The target is an IrrE N-terminal-like domain-containing protein from Liquorilactobacillus, possibly a single domain of it. Its site combines largely hydrophobic strands with neighboring loops and helices that carry charged side chains.

Target sequence: MESLVLNSLLKTAAALGIKVIWTKELAAETPAIIALKQRCIIMNLNWHRRNELIFQLAHEIAHLLFKNIGDEVLYECSYAQRALIEANANSGAIKLLLPFYCEQKEREDANAGEFISIFAIPAHLNEEVFSQMKAYYHL

Starting minibinder: MSEIEKQVREFIRANYDLDEEEFEDAVEFIMDYIARKGGKLNLKELKDLIKAYQVVISYLEGK

Here is the predicted structure of the unmutated complex.
Amino acid sequence: MESLVLNSLLKTAAALGIKVIWTKELAAETPAIIALKQRCIIMNLNWHRRNELIFQLAHEIAHLLFKNIGDEVLYECSYAQRALIEANANSGAIKLLLPFYCEQKEREDANAGEFISIFAIPAHLNEEVFSQMKAYYHL
Amino acid sequence: MSEIEKQVREFIRANYDLDEEEFEDAVEFIMDYIARKGGKLNLKELKDLIKAYQVVISYLEGK
């Protein structure tokens, strides 16, 4: 599952003109970084939890894919505005990943905890996953 | 200009030999990151972000 999802995300990025660069030059604690002007995503091969890389990639793609025009003045944003931008990227990442888990499952077989475990989704996003999975099955 | 941006600019000028175009591009890259992730960076994170910028530029200029 993970390699198929990774390949699909990379194809999505390429279709959007986003370049994904894999590097070993960054510290183990440095998550994926988007270079907005250059439309590049820097993925860190030294990241200390390899299973988190897919969600990090989906998160950075979501910044470019779901970016609103009003988001272009970023570094003068309030805490509330920054939190909203990041919440939207997290929500978009979940939206990108859900079909890979859900499309071959009936609602009775779908489990939010399993989806979270497979993609190592941060625990604070549990309710967002549950909400989007319900919406996927029209509940 | 924000206080954080002044600090980023001073750090880059004191520690890296970038021409004006590279300098302004690096500042923009870092300020965009800070805007998305929160307004505080320690020195280790700032050095890592500058390295990330240089990785991007090297990739785009000829890999």

All structures here are computed, and every effect on binding is a prediction drawn from them, not a measurement.

The binder engages the site through helices 2 and 3. Each mutant is made from the template, the best design so far, and compared with it. Substitutions carry forward only when a mutant becomes the template.

Given Ala35 to Ile and Asp48 to Leu, the mutant is expected to fall far short of the template in binding. On helix 3, Asp48 hydrogen-bonds to target Thr30 and the backbone of target Ala27, whereas leucine only grazes this loop. On helix 2, Ile35 exchanges target Leu74 for Arg82. The lost hydrogen bonds are a plausible cause.

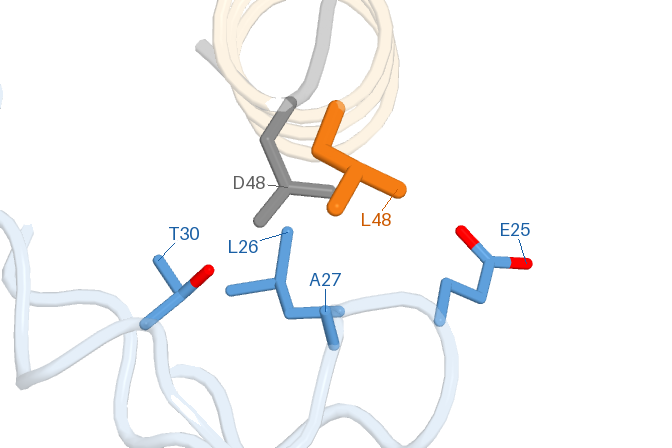
Binder Asp48 to Leu, with the old side chain gray, the new one orange, and target Glu25, Leu26, Ala27 and Thr30 blue. Dashes in these pictures mark polar contacts in a single prediction; the text goes by what most predictions agree on, which may be fewer bonds.

With Arg36 to Met and Asp48 to Glu, predicted binding comes out stronger, and this mutant becomes the template. On helix 2, Met36 keeps arginine's contact with target Ile34 and trades target His63 and Glu86 for Leu36 and Ile69, which suit a nonpolar chain. Glu48 preserves the loop hydrogen bonds. Either substitution could supply the gain.

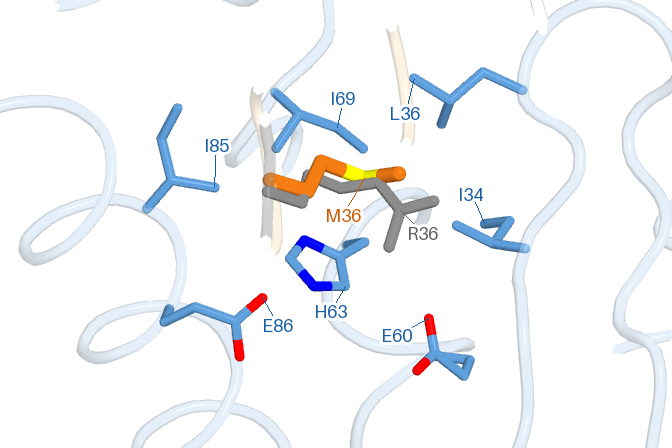
Binder Arg36 to Met among target Ile34, Leu36, His63, Ile69 and Glu86.

Once Met31 to Phe and Glu48 to Ser are made, the modeled interaction is severely undermined. Phe31, on helix 2, rests against target Tyr75 as methionine does. Ser48 still bonds to target Thr30 but loses Leu26 and Ala27, suggesting that it is too short to span the loop.

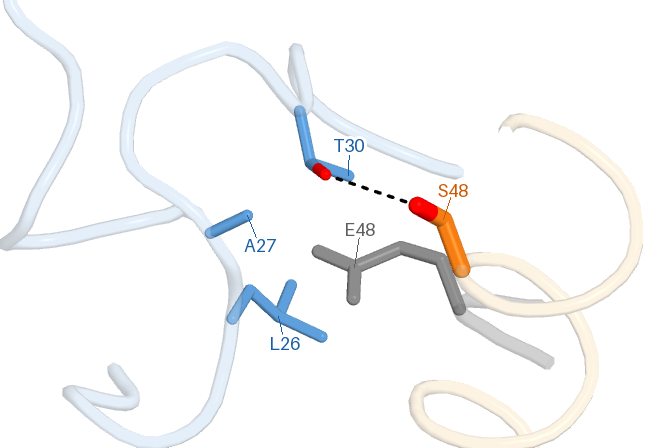
Binder Glu48 to Ser beside target Leu26, Ala27 and Thr30.

The helix 3 substitutions Lys44 to Thr, Lys51 to Gln and Val55 to Leu sharply compromise predicted affinity. Thr44 gives up a salt bridge to target Glu29. Gln51 hydrogen-bonds to target Glu25 but lacks lysine's backbone bond there and its packing against target Glu25 and Leu26. Leu55 shifts from target Glu25 to Thr23. Together these changes probably loosen the hold on the loop.

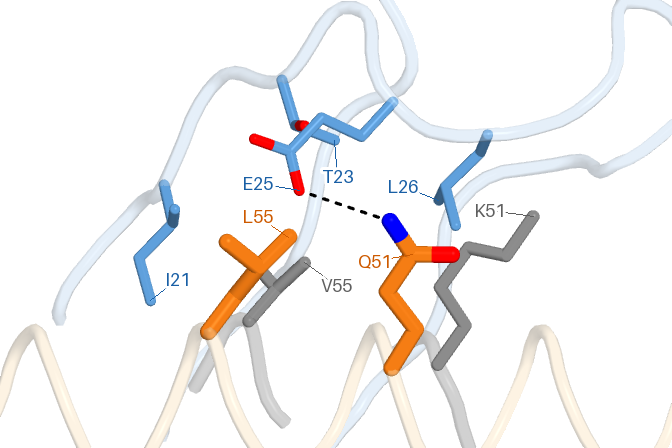
Binder Val55 to Leu and Lys51 to Gln near target Ile21, Thr23, Glu25 and Leu26.

For Glu5 to Asp, Tyr33 to Phe and Glu48 to Leu, the prediction is a large regression in binding. In the template, Glu5 on helix 1 brushes target Tyr75, and Tyr33 on helix 2 lies against target Ile33. The mutant cannot be placed reliably on the target, so no new contacts explain the result, although Leu48 lacks the loop-binding carboxylate.

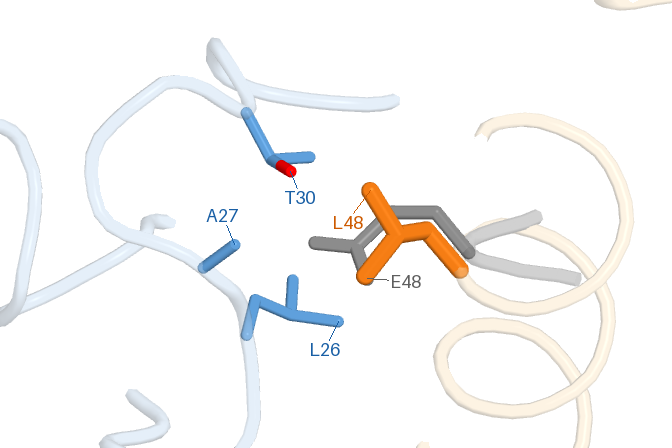
Binder Glu48 to Leu, with target Leu26, Ala27 and Thr30.

Given Ala35 to Phe and Lys44 to Arg, the mutant is expected to bind less well than the template. Where alanine makes only glancing contact, Phe35 lies against target Leu74, Tyr75, Cys77, Ser78 and Arg82. Arg44, though still positive, loses the salt bridge to target Glu29. That loss, or the bulk of the ring, may outweigh the added packing.

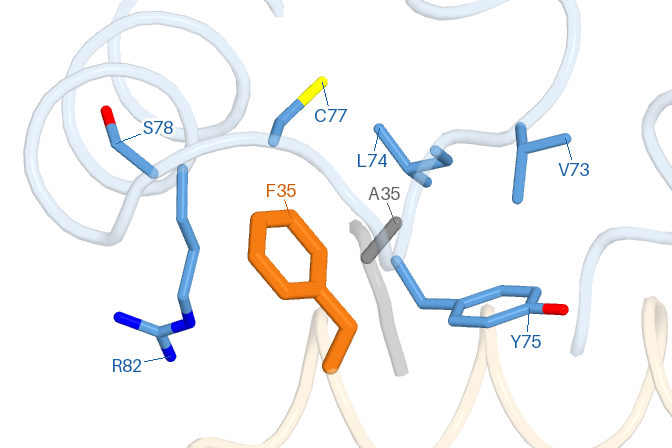
Binder Ala35 to Phe among target Leu74, Tyr75, Cys77, Ser78 and Arg82.

With Glu28 to Asn and Met36 to Asn, both on helix 2, computed binding comes out weaker. Position 28 exchanges a salt bridge to target Lys37 for a hydrogen bond to target Tyr75. Asn36, shorter and more polar than methionine, gives up close contact with target Ile34, Leu36 and Ile69. Both losses may contribute.

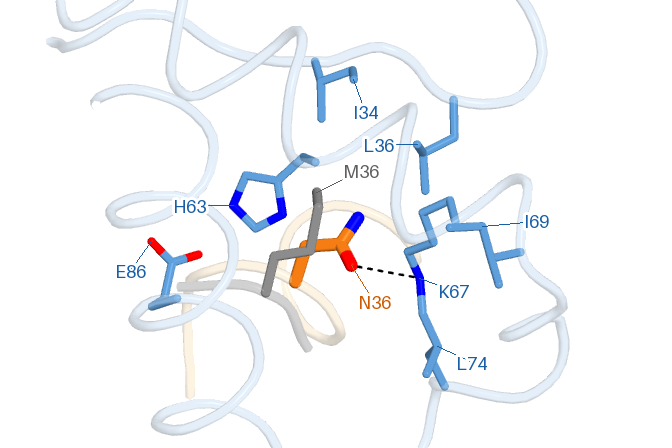
Binder Met36 to Asn near target Ile34, Leu36, Ile69 and Glu86.

Once Ala35 to Ser, Glu48 to Asp and Tyr59 to Asp are made, the predicted interaction is weakened. Ser35 adds a hydrogen bond to the target Leu74 backbone, and Asp48 keeps the loop bonds. On helix 3, Asp59 replaces aromatic packing against target Lys19 with a salt bridge. The new polar contacts may not repay the lost packing, which includes that of position 48 against target Thr30.

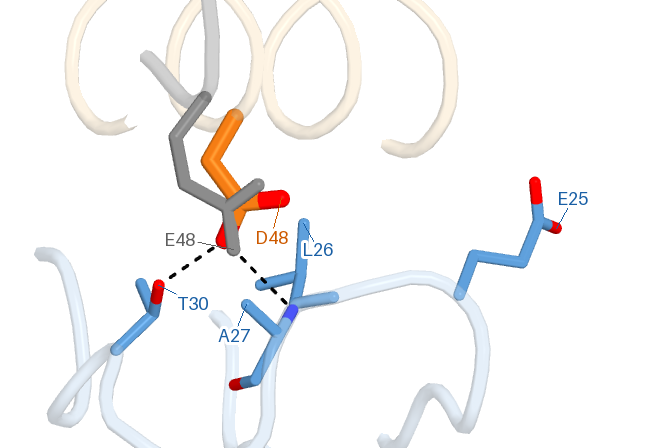
Binder Glu48 to Asp beside target Glu25, Leu26, Ala27 and Thr30.

The substitutions Asp25 to Glu and Glu48 to Ile greatly compromise computed affinity. On helix 2, Asp25 pairs with target Lys37, but the longer glutamate finds no lasting partner, so charge alone seems insufficient. Ile48 only skims the target loop, and its side chain cannot hydrogen-bond to Ala27 or Thr30 there.

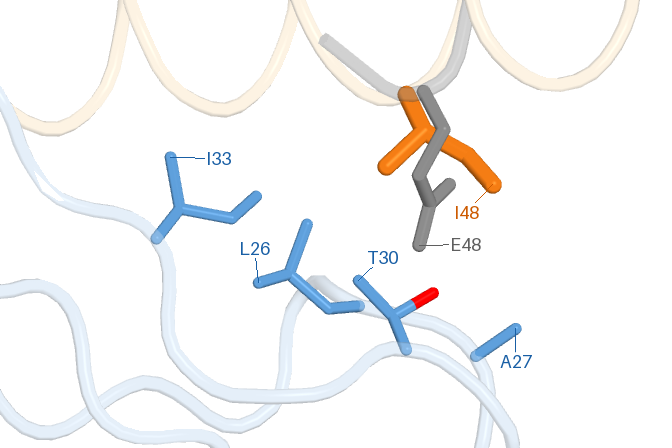
Binder Glu48 to Ile near target Leu26, Ala27, Thr30 and Ile33.

For Asp32 to Asn, Tyr53 to Phe and Tyr59 to Phe, the prediction is an improvement in binding, and this mutant becomes the template. On helix 2, Asp32 lies against target Leu36, whereas Asn32 hydrogen-bonds to the backbone of target Leu74 and Tyr75. On helix 3, Phe53 newly brushes target Gln38, and Phe59 retains target Lys19 and Ile21. The amide, which can donate hydrogen bonds as well as accept them, plausibly helps, but its effect is not isolated.

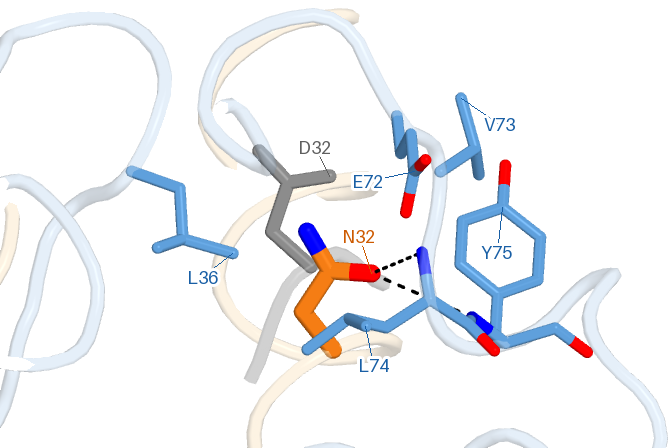
Binder Asp32 to Asn among target Leu36, Glu72, Val73, Leu74 and Tyr75.

Given Phe29 to Leu and Tyr33 to Ile on helix 2, the mutant is expected to bind about as well as the template, which is retained. Leu29 keeps target Ala35 but loses Ile33 and Ile42, and the new isoleucine only grazes the strand that tyrosine rests on. Binder Leu49 gains contact with target Ile33, perhaps compensating.

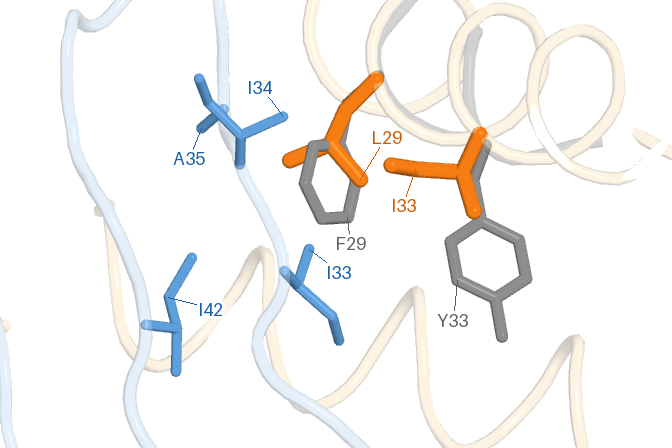
Binder Phe29 to Leu and Tyr33 to Ile, with target Ile33, Ile34, Ala35 and Ile42.

With Met36 to Asn and Val56 to Trp, predicted binding comes out much weaker. In this template Met36 sits against target Ile34, His63 and Leu74, packing that asparagine loses. On helix 3, Val56 fits against target Gln38, Cys40 and Ile42, while tryptophan keeps only Gln38 and may be too large for the space.

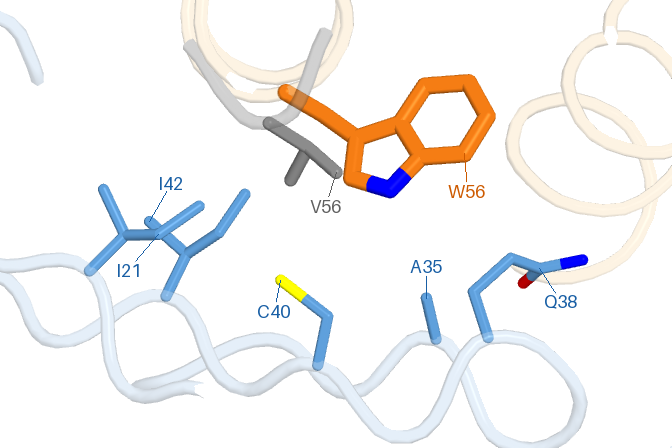
Binder Val56 to Trp near target Gln38, Cys40 and Ile42.

Once Glu28 to Asp and Val56 to Asp are made, the modeled interaction is badly undermined. No dependable bound arrangement emerges, leaving the new contacts unknown. Because Glu28 touches the target only lightly in this template, a charge in valine's largely nonpolar niche is the likelier cause.

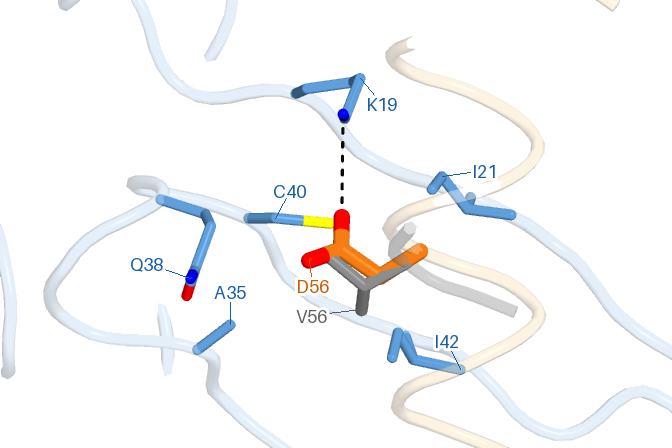
Binder Val56 to Asp, with target Ile21, Ala35, Gln38, Cys40 and Ile42.

The substitutions Glu28 to Tyr and Val55 to Tyr severely compromise predicted affinity. Tyr28 settles against target Lys37 and Val73 and bonds to the target Glu72 backbone, while Tyr55 keeps valine's contact with target Glu25. Binder Glu48 and Leu60 lose packing against target Thr30 and Lys19, respectively, but the contacts do not clearly explain so large a drop.

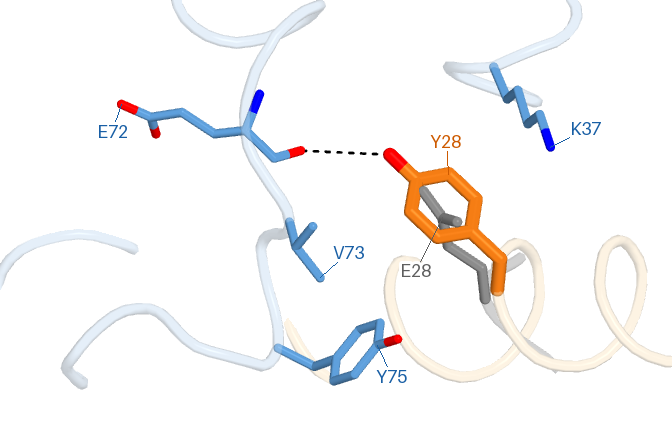
Binder Glu28 to Tyr among target Lys37, Glu72, Val73 and Tyr75.

For Glu48 to Leu and Lys51 to Tyr, the prediction is a steep regression in binding. Leu48 forfeits the hydrogen bonds to target Ala27 and Thr30. Tyr51 still touches target Glu25 but loses the bond to its backbone and the contact with target Leu26. Hydrophobic bulk appears a poor replacement for polar anchoring here.

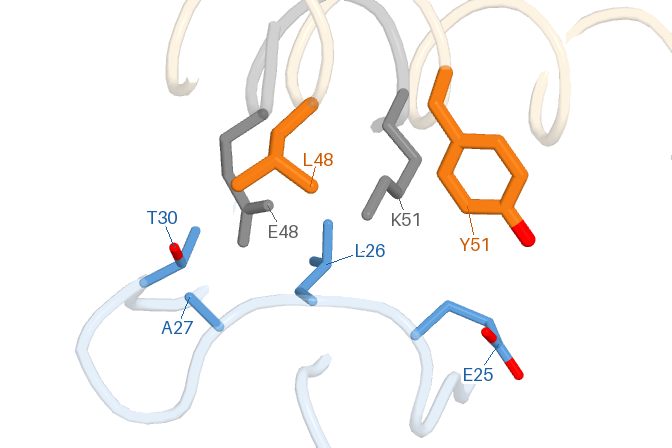
Binder Glu48 to Leu and Lys51 to Tyr beside target Glu25, Leu26, Ala27 and Thr30.

Given Met36 to Ser and Phe53 to Thr, the mutant is expected to fall far below the template in binding. Neither smaller side chain keeps a stable contact, so methionine's packing against target Ile34, His63 and Leu74 disappears, as does phenylalanine's light touch on target Gln38. Position 36 again seems to need reach.

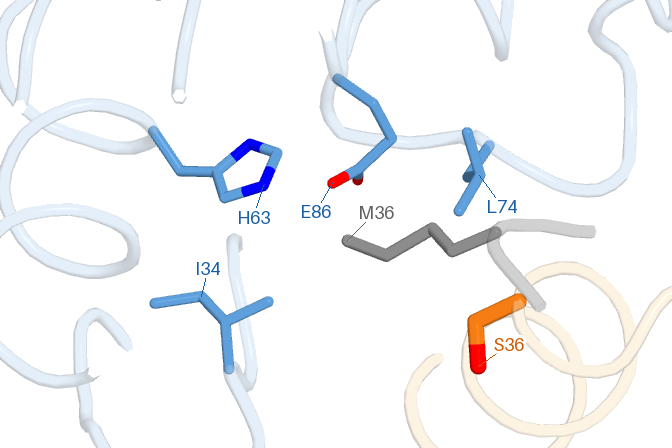
Binder Met36 to Ser near target Ile34, His63, Leu74 and Glu86.

With Met36 to Lys and Lys63 to Gln, predicted binding comes out stronger, and both substitutions are kept. Lys36 replaces methionine's contacts with a salt bridge to target Glu60 and packing against target Glu86, while binder Asn32 gains a bond to the target Glu72 backbone. The binder's terminal residue 63 has no persistent contact in either form. A long cationic chain among acidic residues is thus the likelier, though unproven, source of the gain.

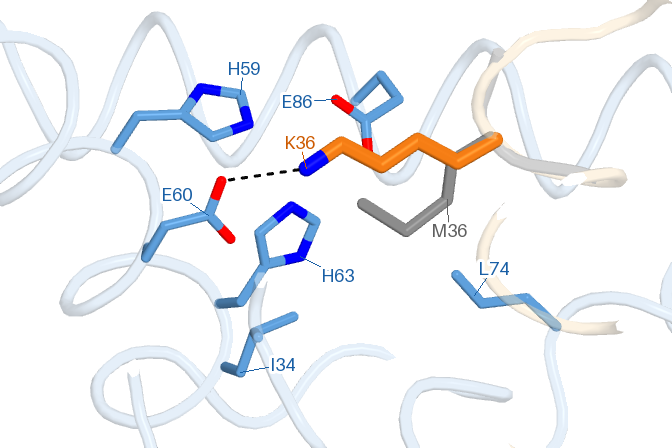
Binder Met36 to Lys among target Ile34, Glu60, His63, Leu74 and Glu86.

This mutant is the best design overall and is predicted to bind far better than the start. It carries Asp32 to Asn, Arg36 to Lys, Asp48 to Glu, Tyr53 to Phe, Tyr59 to Phe and Lys63 to Gln.

Final sequence: MSEIEKQVREFIRANYDLDEEEFEDAVEFIMNYIAKKGGKLNLKELKELIKAFQVVISFLEGQ

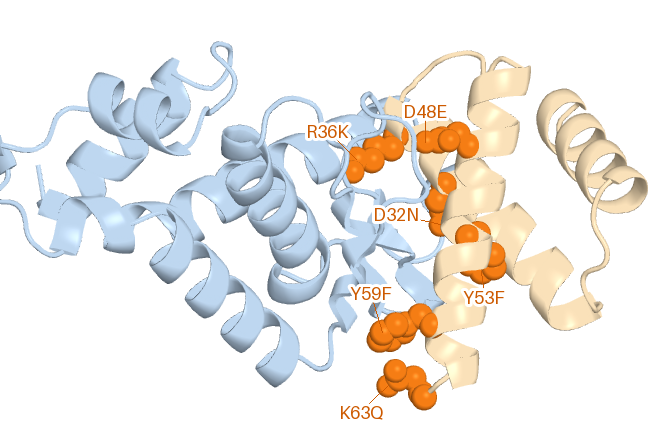
The final complex, with the target pale blue, the binder pale orange and side chains that differ from the start as orange spheres.

The predictions favor polar anchors around a closely fitted hydrophobic surface, although each preference is inferred from combined substitutions. On helix 3, they favor a carboxylate at 48 for target Ala27 and Thr30, flanked by Lys44 for target Glu29 and Lys51 for the target Glu25 backbone. Compact Val56 suits target Gln38, Cys40 and Ile42, and an aromatic ring at 59 covers target Lys19 and Ile21.

On helix 2, they favor Asp25 opposite target Lys37, Asn32 along the backbone of target Glu72, Leu74 and Tyr75, and alanine at 35. Position 36 does best with a long side chain, particularly lysine reaching target Glu60, while 29 and 33 tolerate aliphatic replacements. The predictions disfavor nonpolar residues or serine at 48, short polar residues at 36, and bulk or negative charge at 56. Extra contacts from larger rings at 28 or 35 do not ensure better predicted binding.